User: Which surface of the target does this nanobody cover? The target is a plasmid stabilization system protein from Campylobacterales.

Target sequence: MYKIILHKKVIKFINSRNPKDKQKIKEKFELLQNNPYPSNYNIDVKKMRNANGFRLRISDYRFLYDVVEDELIIYMENGDNRGDIY

Starting nanobody: QVQLVESGGGLVQAGGSLRLSCAVSGRISSSSLVGWFRQAPGKEREFVATILWNVGTPLYADSVKGRFTISRDTAKNMVFLQMNSLKIEDTALYYCAVERGLSVVVIDDPENYAYWGQGTQVTVSS

Backbone model:
Amino acid sequence: MYKIILHKKVIKFINSRNPKDKQKIKEKFELLQNNPYPSNYNIDVKKMRNANGFRLRISDYRFLYDVVEDELIIYMENGDNRGDIY
Amino acid sequence: QVQLVESGGGLVQAGGSLRLSCAVSGRISSSSLVGWFRQAPGKEREFVATILWNVGTPLYADSVKGRFTISRDTAKNMVFLQMNSLKIEDTALYYCAVERGLSVVVIDDPENYAYWGQGTQVTVSS
């Protein structure tokens, strides 16, 4: 199971969401911890085209993260509710 | 049990540099964060920098980015904080801390850190 390391700005973003969305984010993060790669069909993950990181989408929210596979670590430094950035 | 001893604090003029060391006795989990926090008189403990123990990936508070560098030596079980371009507002008691081993961790929350040293004083004068 992967460890998620959150920057304070990500937790602030999550905590400012309504209770239903906070619970959905928590559930999707738990699924991410089991498999943070696009092979996990229970979550909407894509590899970023211009970077080594990944993007998790939950409803209108987007979370950007890197994976340190040797340590089973997910680094999540960004989350927002802006539109897609394809 | 993990015990931490900070050293390298002192008095320095603004614009100067100091290097802090943290000696860790005991085992540090490879997935743990080891970080530096600071506390000025009358203020709450503030996150400075943290490092992934095994990989060495650093993370910094915005107020110190570009001026401070965290590093570690896994063979010596030590963490370092190189502080450059010091400002008067950097004056504080600096603590080394080891993260609890949580499955989800907020890097800058002191409650996510289980073990703390006694601190080393850094005083920056004009």

Model: It covers the target's N-terminal strand, K3 to L6, the following H7, K8 and I11, and a neighbouring patch around E71, I73 and Y75. The binder's CDR3 pairs with that strand through backbone hydrogen bonds, while CDR2 rests on the patch. Numbering is sequential along each chain, not an antibody scheme. Every structure and binding effect here is computed, not measured.

User: Each design builds on the best so far, the incumbent. Would L59→Y/D108→S count as affinity-maturing?

Model: Yes, it is predicted to mature affinity. In CDR2, tyrosine keeps leucine's packing against target Y75 and adds a hydrogen bond to it. In CDR3, serine only grazes target K8, where aspartate packed. Binder L33 and N54 lose their contacts with target I5 and E71, respectively. Neither change can be credited alone, but both carry forward in the new incumbent.

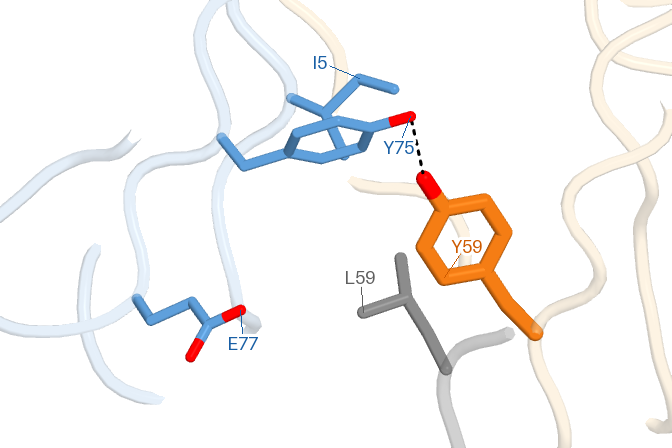
L59→Y beside target I5, Y75 and E77, with the old side chain gray, the new one orange and target residues blue. Dashes in these pictures mark polar contacts in a single prediction; the description keeps to bonds found in a majority of the models.

User: Does binding get worse or better with S103→A/V105→L?

Model: Worse, the prediction says. Both CDR3 positions keep their backbone hydrogen bonds, but L105 packs only against target K3, whereas valine also reached I5. Valine's branching near the backbone may suit this strand better, though the alanine could share the blame. The incumbent stays.

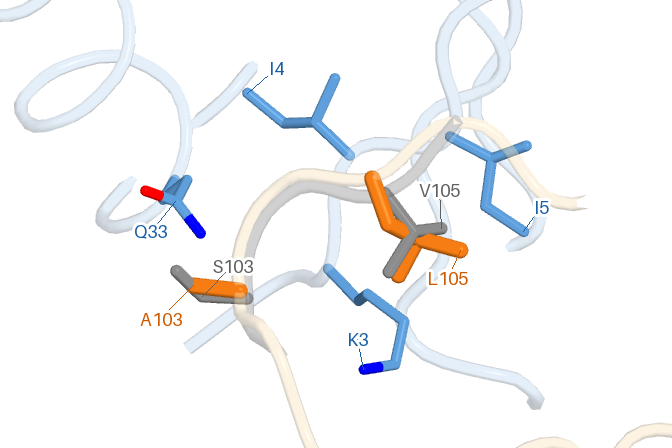
S103→A/V105→L with target K3, I4, I5 and Q33.

User: Predict the outcome of V106→T on complex formation.

Model: Complex formation is predicted to be disfavoured. This CDR3 valine lies against target L6, K8 and I11, while threonine merely brushes L6 and I11. The shapes are similar, so the likely problem is a hydroxyl replacing a methyl on a largely nonpolar surface. Valine stays.

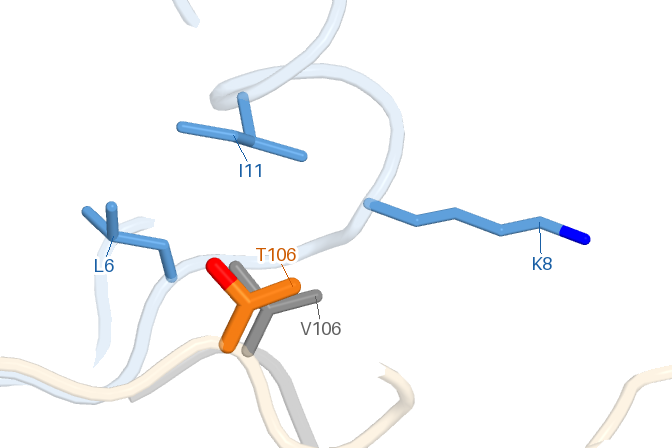
V106→T with target L6, K8 and I11.

User: Classify I107→Y as affinity-enhancing, affinity-reducing or neutral.

Model: Affinity-enhancing, by a large predicted margin. In the incumbent, this CDR3 isoleucine hardly reaches target I5 and L6. Tyrosine packs against I5, L6, H7 and Y75 and restores the backbone hydrogen bond to L6. Binder N54 also regains its hold on target E71. The broad ring probably fills space that isoleucine leaves open, steadying the strand pairing. This becomes the incumbent.

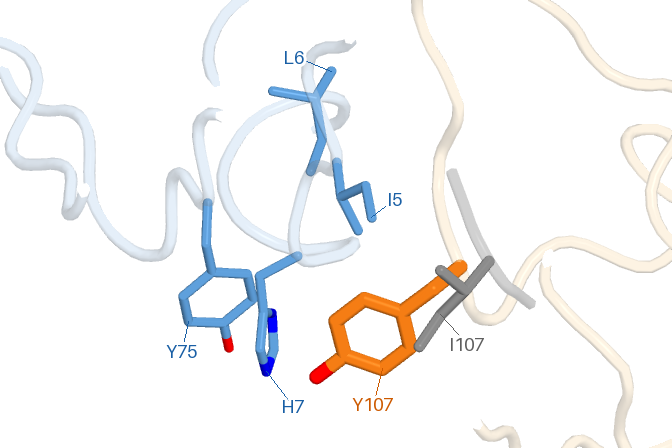
I107→Y with target I5, L6, H7 and Y75.

User: What does L52→M/Y107→I do to binding?

Model: It sharply weakens predicted binding. In CDR2, methionine keeps leucine's contact with target I73 but drops I5. Isoleucine at 107 retains only I5 and loses the backbone bond. Binder T57 takes over from N54 in bonding to target E71. Given the previous design, removing the ring probably explains much of the loss, although methionine's share is unknown. Neither change is kept.

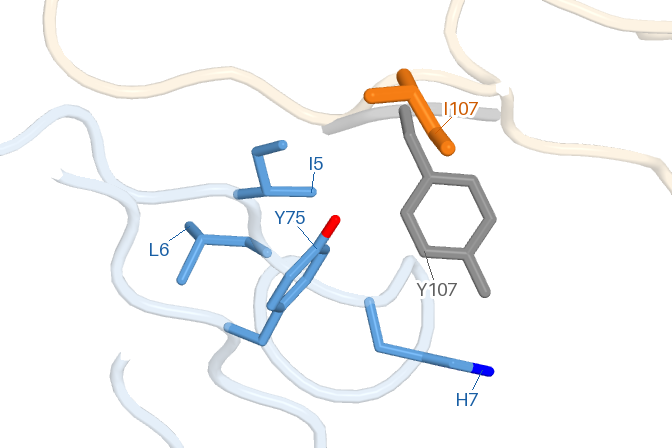
Y107→I with target I5, L6, H7 and Y75.

User: What's the effect of Y59→L?

Model: Positive, as modelled. Tyrosine here packs against target Y75, while the restored leucine only skims I5 and E77. Binder L33 regains target I5, and binder Y107 loses Y75. These contacts don't clearly explain the gain, but they show that a change accepted in a pair is worth revisiting. The new incumbent carries L59, Y107 and S108.

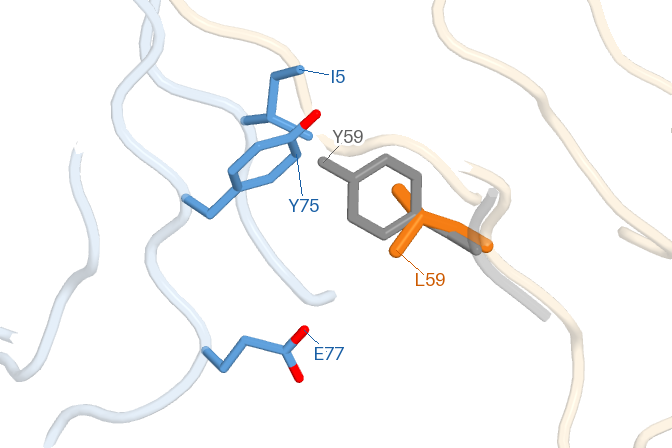
Y59→L with target I5, Y75 and E77.

User: Would L33→G/L102→F be considered affinity-maturing?

Model: No, it severely erodes predicted affinity. In the incumbent, CDR1's L33 rests on target I5, and the backbone of CDR3's L102 bonds to target K3. The variant cannot be placed reliably on the target, so its contacts are unknown. Glycine may remove support, or phenylalanine may crowd the loop. The incumbent stands.

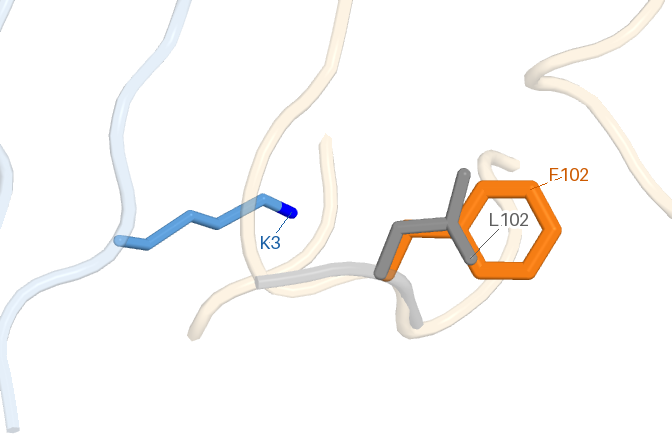
L102→F near target K3.

User: Is binding worse or better with L33→I/V104→L?

Model: Much worse, most likely. Isoleucine nearly loses leucine's contact with target I5, while L104 in CDR3 still lies against target I4 and L6. Binder V105 also loses I5, and the backbone bond to target K3 moves from binder L102 to S31. Poorer coverage of I5 is a plausible cause, but neither change is isolated, and both are dropped.

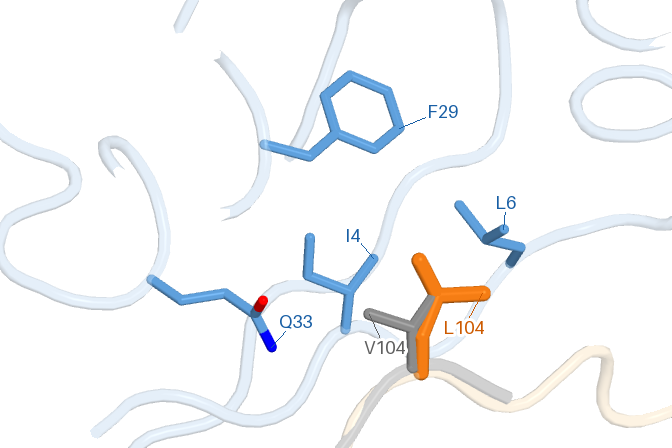
V104→L with target I4, L6, F29 and Q33.

User: How should Y107→L affect complex formation?

Model: Complex formation is predicted to be strongly disfavoured. Leucine keeps the backbone bond to target L6 and the packing on I5, but gives up tyrosine's packing on L6 and H7. Binder V106 also slips off target K8. With isoleucine faring poorly too, hydrophobicity alone seems insufficient, and the ring's reach probably matters. Tyrosine stays.

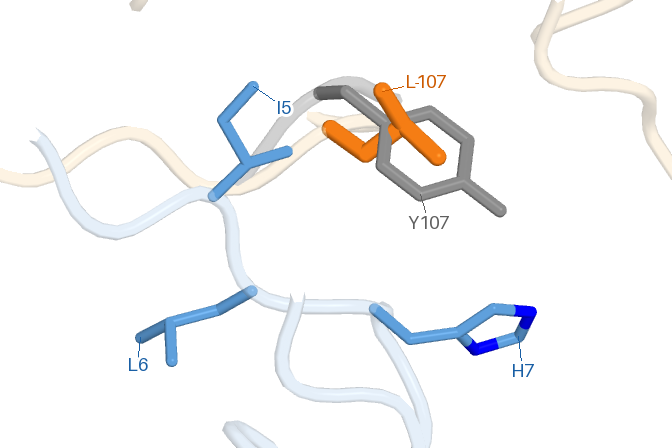
Y107→L with target I5, L6 and H7.

User: Is S103→G affinity-enhancing, affinity-reducing or neutral?

Model: Affinity-reducing, in the prediction. Glycine makes the same backbone bonds to target I4 and Q33 as serine, so contacts don't explain it. Its extra flexibility may make the strand costlier to order. Serine is retained.

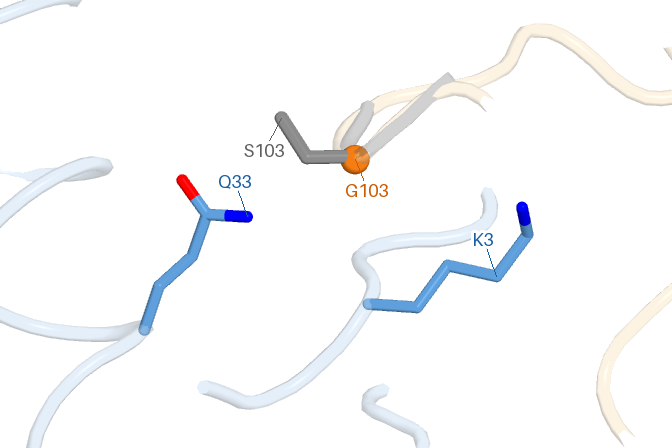
S103→G with target K3 and Q33.

User: What does V104→I do to binding?

Model: Nothing notable; predicted binding holds steady. Isoleucine preserves valine's packing against target I4 and L6 and also reaches Q33. Both side chains branch near the backbone and suit strands, which may make them interchangeable here. Without a gain, the incumbent remains.

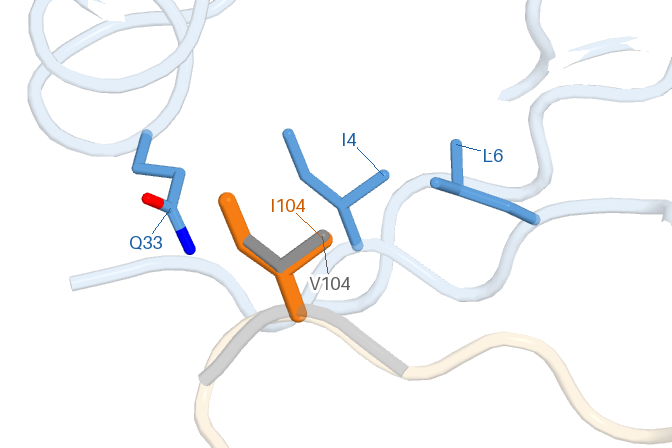
V104→I with target I4, L6 and Q33.

User: What's the effect of T57→K/G101→Q?

Model: Neutral, as computed. Lysine in CDR2 lies against target Y75 as threonine does, presumably using its hydrocarbon stem. In CDR3, glycine grazes target K3, and glutamine finds no lasting contact. Binder S31 replaces L102 in bonding to K3. The pair is tolerated but not adopted.

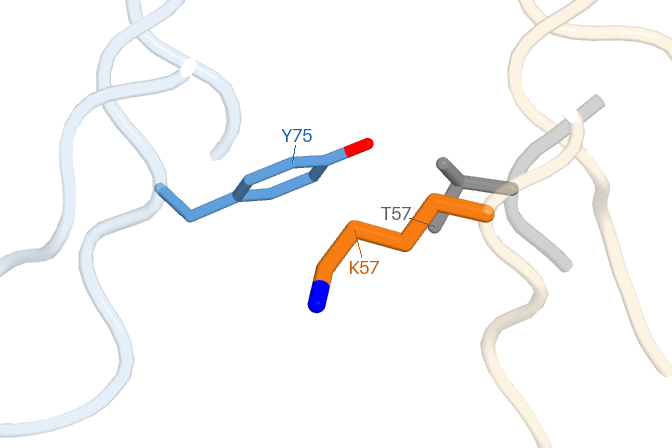
T57→K beside target Y75.

User: Would L102→M/V106→F mature affinity?

Model: No, affinity is predicted to fall steeply. No trustworthy bound arrangement emerges, leaving nothing to compare with L102's backbone bond to target K3 or V106's fit against target L6, K8 and I11. Phenylalanine may be too bulky there, but both designs that replace L102 lose a clear binding mode, so methionine is also suspect. Neither carries forward.

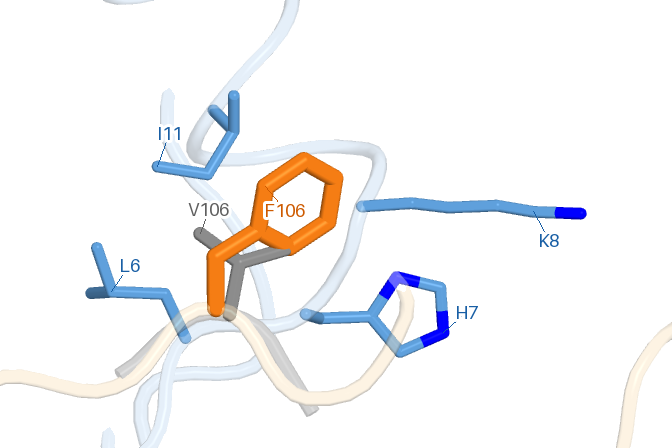
V106→F with target L6, H7, K8 and I11.

User: Does S108→T make binding worse or better?

Model: Far worse, according to the prediction. Serine scarcely meets target K8, whereas threonine packs against it and hydrogen-bonds to its backbone. Those added contacts don't account for a loss. Perhaps the extra methyl strains the loop beside binder Y107. Serine stays.

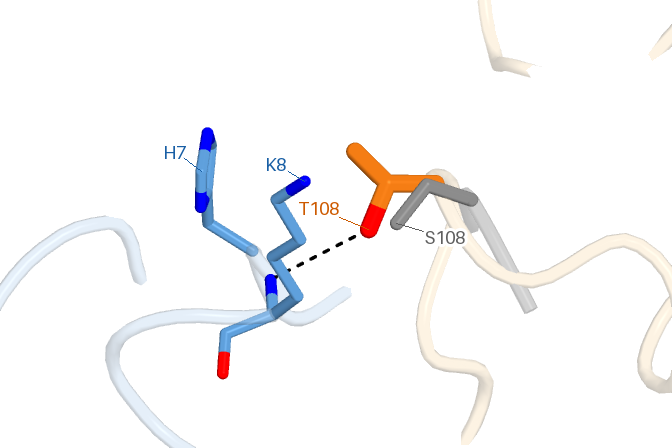
S108→T with target H7 and K8.

User: Predict what V55→T does to complex formation.

Model: It is predicted to leave complex formation unaffected. In CDR2, threonine leans on target E71 just as valine does. The same swap hurts at binder position 106, but a hydroxyl is probably easier to accommodate beside a charged loop residue than against nonpolar ones. The incumbent is unchanged.

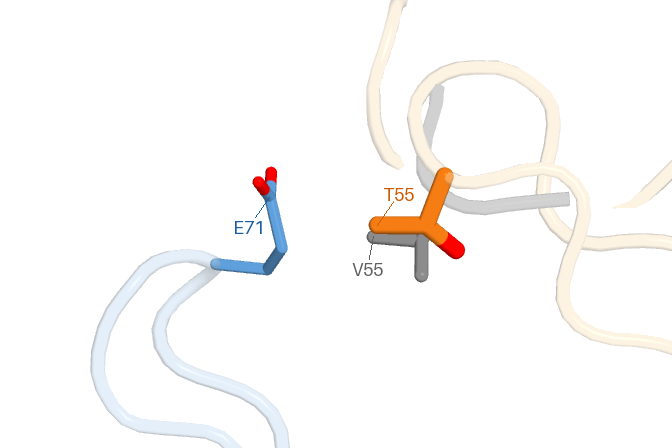
V55→T beside target E71.

User: How would you classify V104→P?

Model: Strongly affinity-reducing, as modelled. Proline still contacts target I4 and L6, but binder S103 loses its backbone-to-backbone bond with I4 and makes side-chain contacts instead. Binder L33 loses target I5, and binder N54 its hydrogen bond to target E71. Proline's constrained backbone probably distorts the strand pairing that valine and isoleucine support. Valine stays.

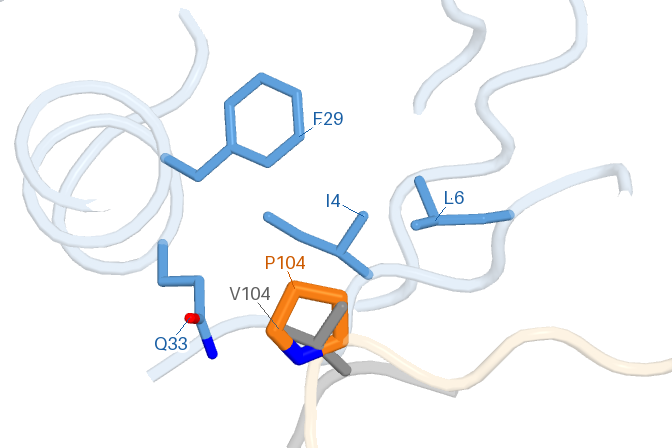
V104→P with target I4, L6, F29 and Q33.

User: What happens to binding with L59→E/G101→D?

Model: Little; binding is expected to hold steady. Where leucine makes only glancing contacts, glutamate packs against target Y75 but approaches the like charge of target E77. Aspartate, like glycine, just brushes target K3. Binder Y107 regains Y75, and the bond to K3 again passes from binder L102 to S31. Gains and repulsion may cancel, and the incumbent stays.

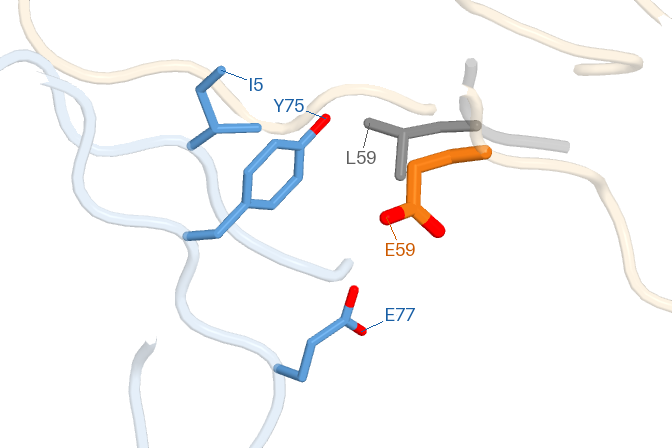
L59→E with target I5, Y75 and E77.

User: And the effect of E99→L?

Model: Negative, and the predicted loss is large. This CDR3 glutamate forms a salt bridge with target K3, which uncharged leucine hardly reaches. Binder L102's backbone bond to K3 disappears too, suggesting that the charge pair holds the lysine in position. Glutamate is kept.

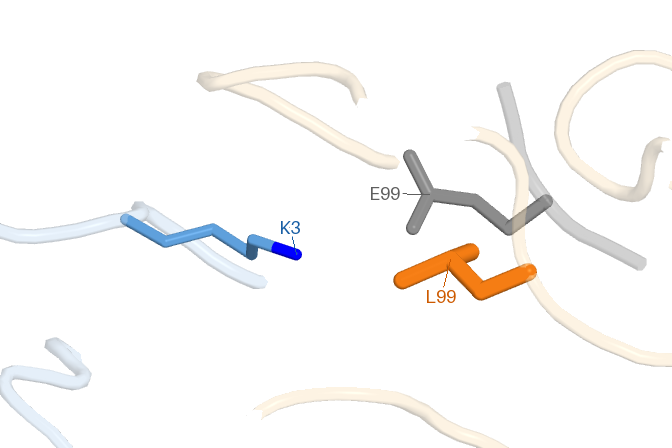
E99→L beside target K3.

User: Which design is best overall?

Model: The one that differs from the start by I107→Y/D108→S, with position 59 back at leucine. It is predicted to bind far better than the starting nanobody, with a confidently modelled interface.

Final nanobody: QVQLVESGGGLVQAGGSLRLSCAVSGRISSSSLVGWFRQAPGKEREFVATILWNVGTPLYADSVKGRFTISRDTAKNMVFLQMNSLKIEDTALYYCAVERGLSVVVYSDPENYAYWGQGTQVTVSS

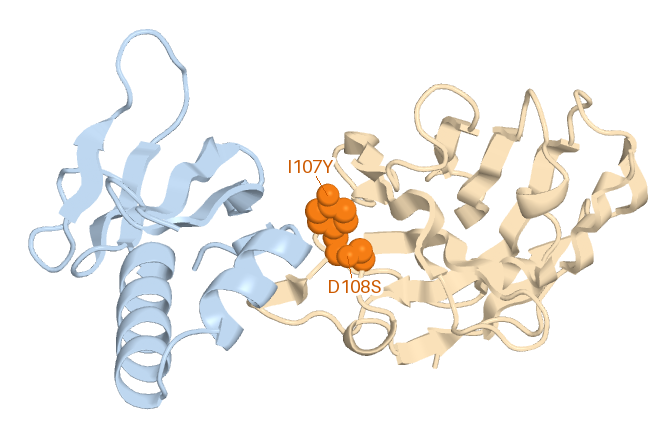
The final complex, with the target pale blue, the binder pale orange and the side chains that differ from the start as orange spheres.

User: What does this target want from a binder?

Model: The predictions favour a CDR3 strand, binder positions 103 to 107, paired with the backbone of target I4 and L6. Along it they favour serine at 103, valine or isoleucine at 104, valine at 105 and 106, and especially tyrosine at 107, spanning target I5, L6 and H7. Binder E99 supplies the negative charge for target K3, and serine suits 108 better than threonine.

Around that core, binder L33 covers target I5, L52 covers target I73 and Y75, and N54 bonds to target E71. The leucines at 33, 52 and 102 are best retained, though their replacements come only in pairs. Binder positions 55, 57, 59 and 101 appear more forgiving.

The predictions argue against glycine at 103, proline at 104, a polar side chain at 106, an aliphatic one at 107 and losing the charge at 99. They also caution against judging by added contacts alone, which can accompany unchanged or weaker predicted binding.